The target is the toxin co-regulated pilus biosynthesis protein Q C-terminal domain-containing protein from Idiomarina tyrosinivorans.

Target sequence: MVSPKFALHKGPLQPQIERLLTAEFNVDTVDWQASPHHQWPTEFTVEAVSWRQVLGKILSAYKLQAVFYANRSAVIRYREQ

Starting minibinder: MSFEEFKKLSKEEIDKIIEKIAKRFGLSDKDAELLKKNSDKIDMLIEEDEDENGEPVPYPLALEPKGEVSPEFEELLNKIKKLPYVI

Backbone model:
Amino acid sequence: MVSPKFALHKGPLQPQIERLLTAEFNVDTVDWQASPHHQWPTEFTVEAVSWRQVLGKILSAYKLQAVFYANRSAVIRYREQ
Amino acid sequence: MSFEEFKKLSKEEIDKIIEKIAKRFGLSDKDAELLKKNSDKIDMLIEEDEDENGEPVPYPLALEPKGEVSPEFEELLNKIKKLPYVI
């Protein structure tokens, strides 16, 4: 089994997260409720044992969470506290 | 687990997945049984998750009826679709 790997590029965070959600989580609709101005600072590939963990690592760096509903939608917002 | 992989599961395997989903979302025993009774009428796209002990717990990223379903089951599906899963 090859571990999930997602290549992040220097630049805006939002389109990269939305791409990950669409590609690996089968999300149709993303409601981005966080700053559109977050930047990922480097070229870096995130690897983990699952796509859930890949997403979690990226989001935790910005204190973000993803809220999924079983209708192929997700909300991206700041964690409480 | 893809939709195609879900289609290959035995009834017993599906029932175990449904029990875990019901426990995660706090579904009543009645709702869990209704979901098991009608499991042949749905497709699920399932993501792997872990409970507090590191045990695998399924999470439905999509739950789609294969065709027409009873009003009672449709209401249950709509209830489940409103339940959040947070990463």

Every structure and binding effect described here is a computed prediction rather than a measurement.

## Mutant 1

Problem: What do D49T, P60A and I87V, one in each binder strand, do to the starting design?

Solution: They are expected to hurt. Originally, D49 forms a salt bridge with target R52, P60 grazes target A70, and I87 packs against target R52, L55 and F68. The mutant cannot be placed reliably on the target, so the lost charge is only a suspect.

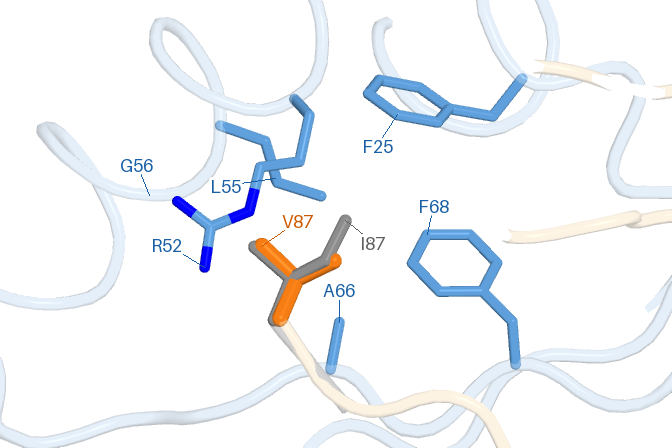
I87V near target R52, L55 and F68, with the old side chain gray, the new one orange and target residues blue. Throughout, dashed lines are the polar contacts of just the one model drawn; the discussion ignores those that don't recur across predictions.

## Mutant 2

Problem: How do the strand mutations E48Q, E50H and A62V fare?

Solution: Predicted binding is weaker. The original residues only brush the target: E48 at R52, E50 at Q53, and A62 at A70 and R72. The mutant's placement is too uncertain to show why.

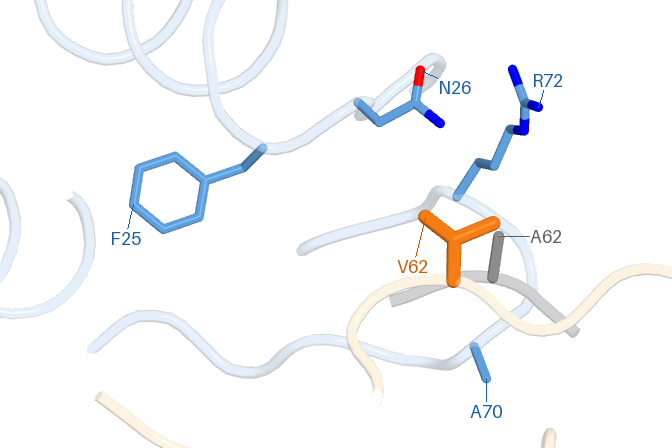
A62V near target A70 and R72.

## Mutant 3

Problem: Does V57I, in the binder's second strand, matter?

Solution: Predicted binding is essentially unchanged. Neither of these similar side chains keeps steady contact with the target, and the starting design remains the incumbent.

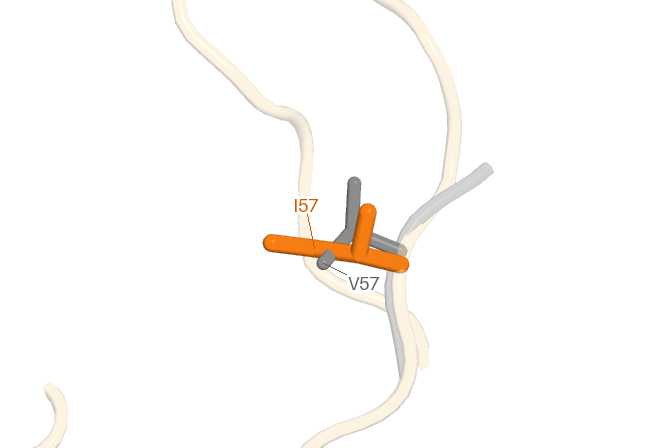
V57I, with no target residue near enough to draw.

## Mutant 4

Problem: What about P58V, next door?

Solution: This mutant is predicted to bind much more tightly and becomes the incumbent. Neither residue steadily touches the target, but binder P60 now packs against target A70, while binder L61 leaves target F25. The benefit is probably indirect: valine suits a strand and restores the backbone NH that proline lacks.

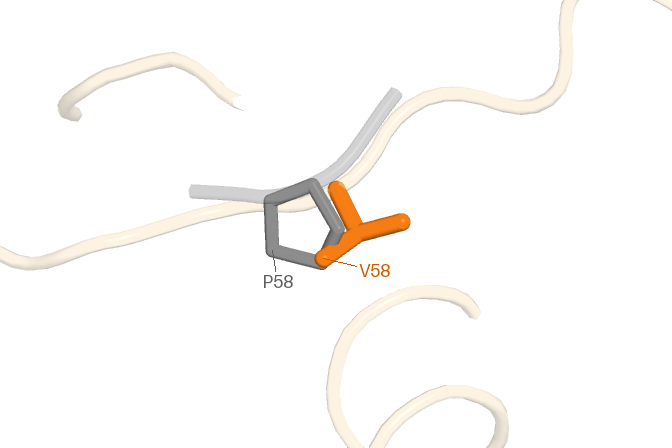
P58V, with no target residue within drawing range.

## Mutant 5

Problem: What follows from L45M and E47Y in the first strand, plus Y85F in the third?

Solution: Together they are expected to help, and all are carried forward. M45 keeps leucine's contact with target N26 and adds R72. Where E47 only skimmed target R52, Y47 lies against F25 and R52 and hydrogen-bonds to the R52 backbone. F85 keeps its backbone bond to target F68 and adds packing on R52.

Binder D49 and E50 also gain hydrogen bonds, while binder E64 loses its salt bridge with target R72. Aromatic rings suit arginine's long, flat-tipped side chain, though no single mutation can be credited.

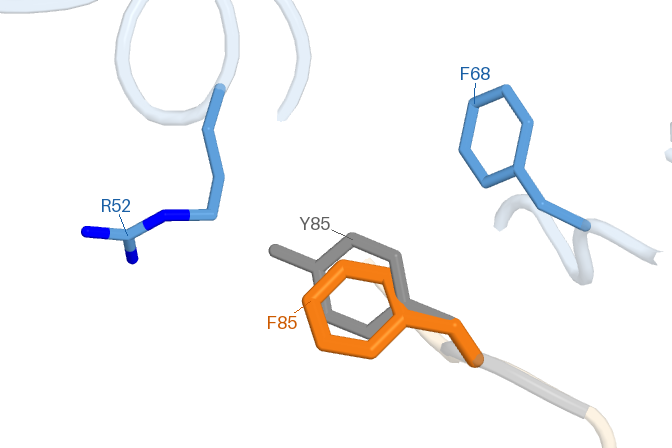
Y85F beside target R52 and F68.

## Mutant 6

Problem: How does the second strand take Y59F and L63I?

Solution: The pair is predicted to bind more tightly, giving a new incumbent. Binder position 59 still packs against target F68, position 63 keeps its backbone bond to target A70, and binder F85 loses its packing on F68. These contacts do not explain the gain.

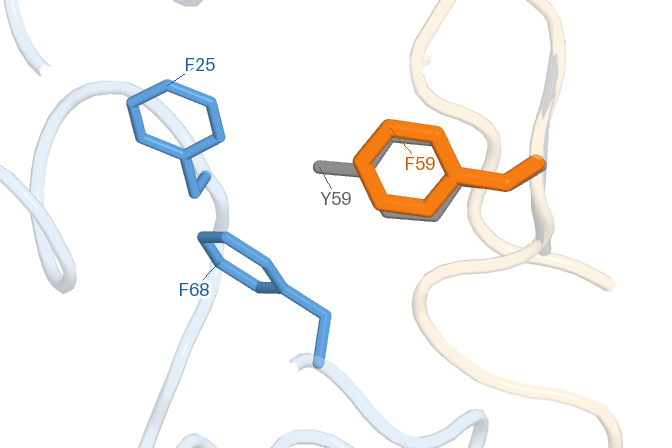
Y59F near target F25 and F68.

## Mutant 7

Problem: What do K81R, in a helix, and V86P, in the third strand, bring?

Solution: The model expects them to hurt. Either residue at 81 only grazes target Y69 and A70. V86 packs against target Q65 and V67, which proline scarcely reaches, and binder F85 and I87 each lose some packing. Proline plausibly distorts a strand that pairs with the target's backbone.

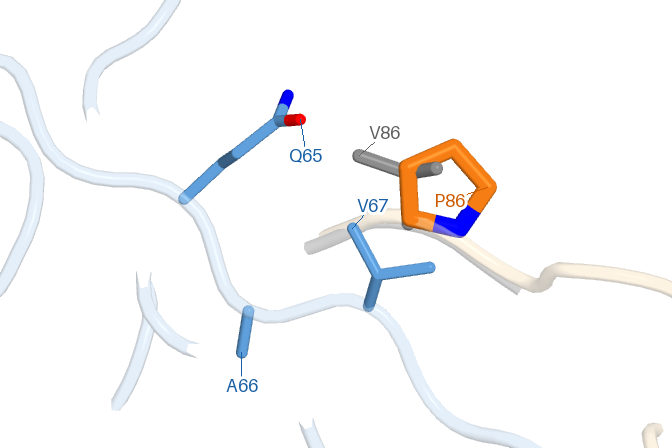
V86P alongside target Q65, A66 and V67.

## Mutant 8

Problem: What happens with Y47V alone?

Solution: Binding is predicted to be far weaker. Tyrosine packs against target F25 and R52 and hydrogen-bonds to the backbone of W51 and R52. Valine holds none of these contacts, presumably because it is short and has no hydroxyl. Binder M45, D49 and F85 lose packing too.

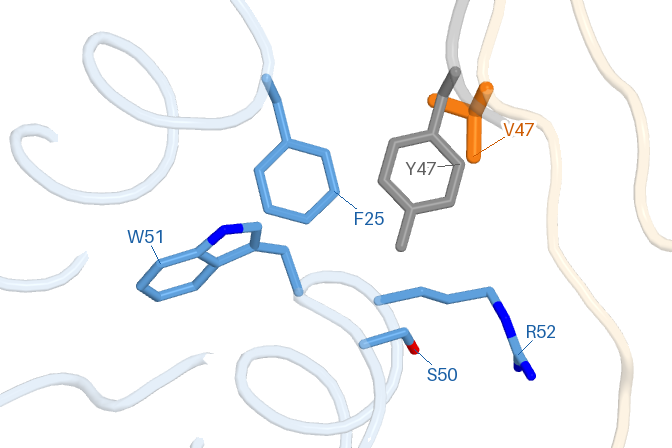
Y47V near target F25, W51 and R52.

## Mutant 9

Problem: What does I87V do by itself at the binder's C-terminus?

Solution: It makes little predicted difference, so I87 stays. Valine no longer reaches target F25, but keeps the packing on R52, L55 and F68 and the backbone bond to A66. This largely greasy site seems to accept either branched side chain.

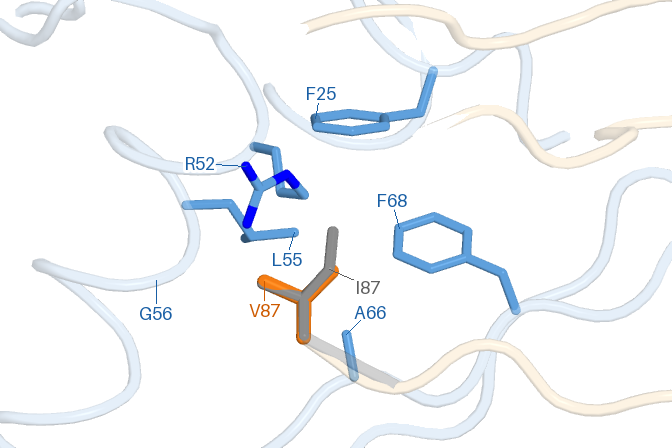
I87V among target F25, R52, L55, A66 and F68.

## Mutant 10

Problem: How do two amides, D49N and F59Q, compare with the incumbent?

Solution: They are expected to hurt badly. N49 hydrogen-bonds to target R52, but lacks aspartate's salt bridge and its contacts with target S50. Q59 hardly meets target F68, where phenylalanine packed. Losing the charge, the ring or both could be responsible.

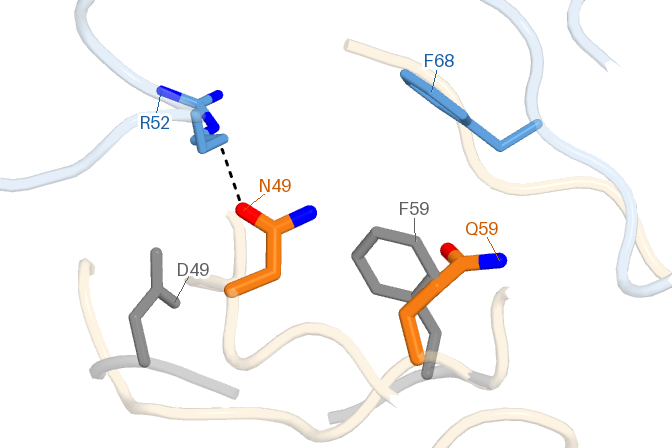
D49N and F59Q near target R52 and F68, with the old binder overlaid on the new pose.

## Mutant 11

Problem: What is the effect of E50R, V57A and K81S?

Solution: Predicted binding weakens sharply, and the incumbent stands. The binder loses the backbone hydrogen bond from E50 to target R52, along with V57's packing on that arginine. S81 gains a backbone bond to target A70, evidently not enough. A positive charge near R52 may contribute to the decline.

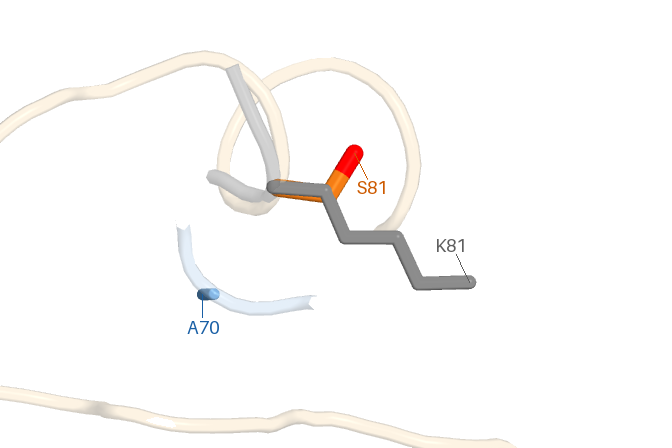
K81S beside target A70.

## Mutant 12

Problem: What if M1Q, at the N-terminus, accompanies the reversal F59Y?

Solution: The mutant is predicted to bind much more weakly. Q1 adds a backbone hydrogen bond to target N26, but Y59 leaves target F68 and only brushes R52. Binder M45, D49 and V57 also lose packing. Tyrosine did pack on F68 in earlier designs, so any penalty for its hydroxyl probably depends on the surroundings.

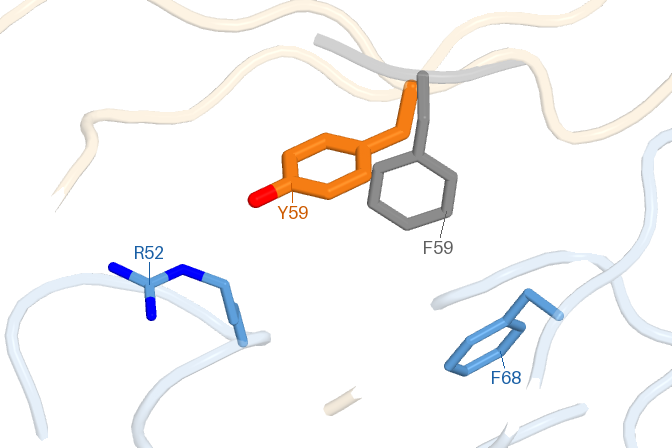
F59Y near target R52 and F68.

## Mutant 13

Problem: Where do Y47F, E50Y and P84F lead?

Solution: A large loss of binding is predicted. F47 keeps its contact with target F25 but loses the R52 packing and both hydrogen bonds. Y50 gives up the backbone bond to target R52, while F84, in a loop, adds target V67 to proline's contact with Y69. Y47's hydroxyl likely matters, although it is not tested alone.

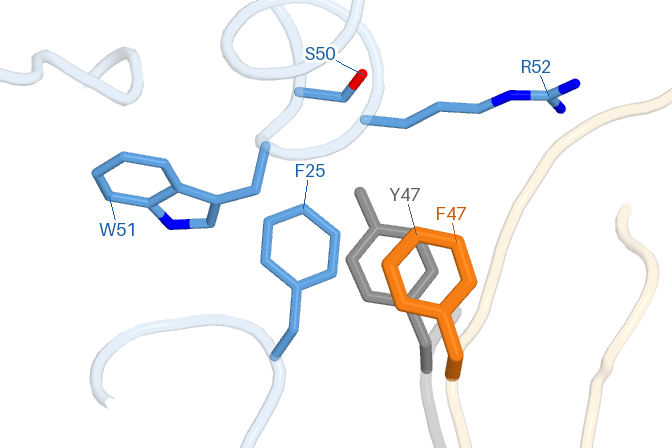
Y47F near target F25, W51 and R52.

## Mutant 14

Problem: What does D49G do on its own?

Solution: It is expected to hurt greatly. Aspartate forms a salt bridge with target R52 and a hydrogen bond with target S50, while glycine makes no lasting contact. Binder F85 also slips off R52. Glycine may loosen the strand as well, but every replacement tried here removes the charge and appears in a mutant with weaker predicted binding.

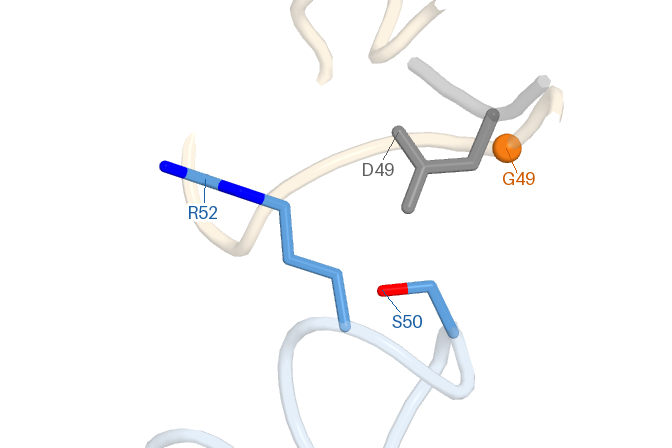
D49G beside target S50 and R52.

## Mutant 15

Problem: How does the first strand respond to M45F, E50D and D51L?

Solution: The prediction is weaker binding. F45 retains target N26 but loses R72, perhaps because a ring is less adaptable than methionine. D50 loses contact with the target despite keeping its charge, and L51 only skims target R52 and Q53.

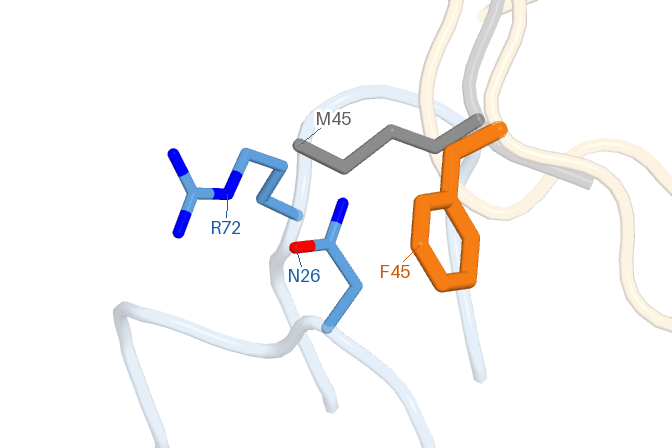
M45F near target N26 and R72.

## Mutant 16

Problem: What comes of M45I, V57G and F85Y?

Solution: This mutant is predicted to bind more weakly. I45 and Y85 preserve their predecessors' contacts, but G57 scarcely reaches target R52, and binder E50 loses its backbone bond there. Glycine, which lacks a side chain and favors strands poorly, is a plausible cause.

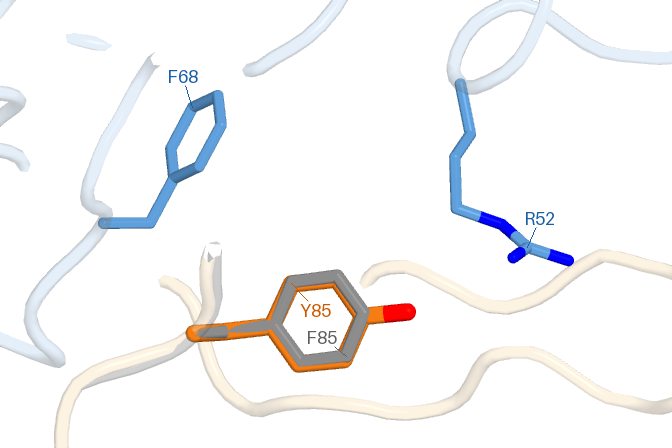
F85Y beside target R52 and F68.

## What this target wants

The best design is mutant 6, carrying L45M, E47Y, P58V, Y59F, L63I and Y85F. It is predicted to bind far more tightly than the start, with a confidently modelled interface.

Final sequence: MSFEEFKKLSKEEIDKIIEKIAKRFGLSDKDAELLKKNSDKIDMMIYEDEDENGEPVVFPLAIEPKGEVSPEFEELLNKIKKLPFVI

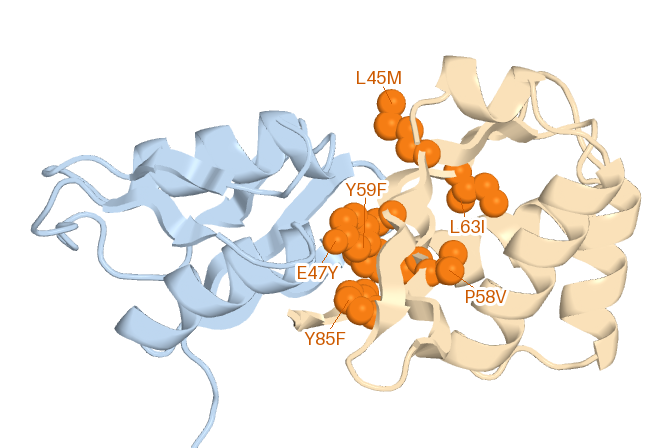
The final complex, with the target pale blue, the binder pale orange and side chains that differ from the start as orange spheres.

The predictions favor surrounding target R52. The clearest requirements are binder Y47, with its ring and hydrogen bonds, and D49, with its negative charge. Binder V57, F85 and the backbone of E50 complete that cluster.

They also favor hydrophobic packing nearby: binder F59 against target F68, L61 against target F25, V86 against target Q65 and V67, and isoleucine or valine at 87 against target L55 and F68. Binder M45 spans target N26 and R72.

Finally, they favor regular strands, with valine at binder position 58 and backbone bonds from binder positions 61, 63, 85 and 87 to the target's A66–R72 stretch. They argue against proline at 58 and against shrinking 47 or 49. With less certainty, since these changes come in combinations, they also discourage proline at 86, small residues at 57, polar groups at 59 and replacing E50.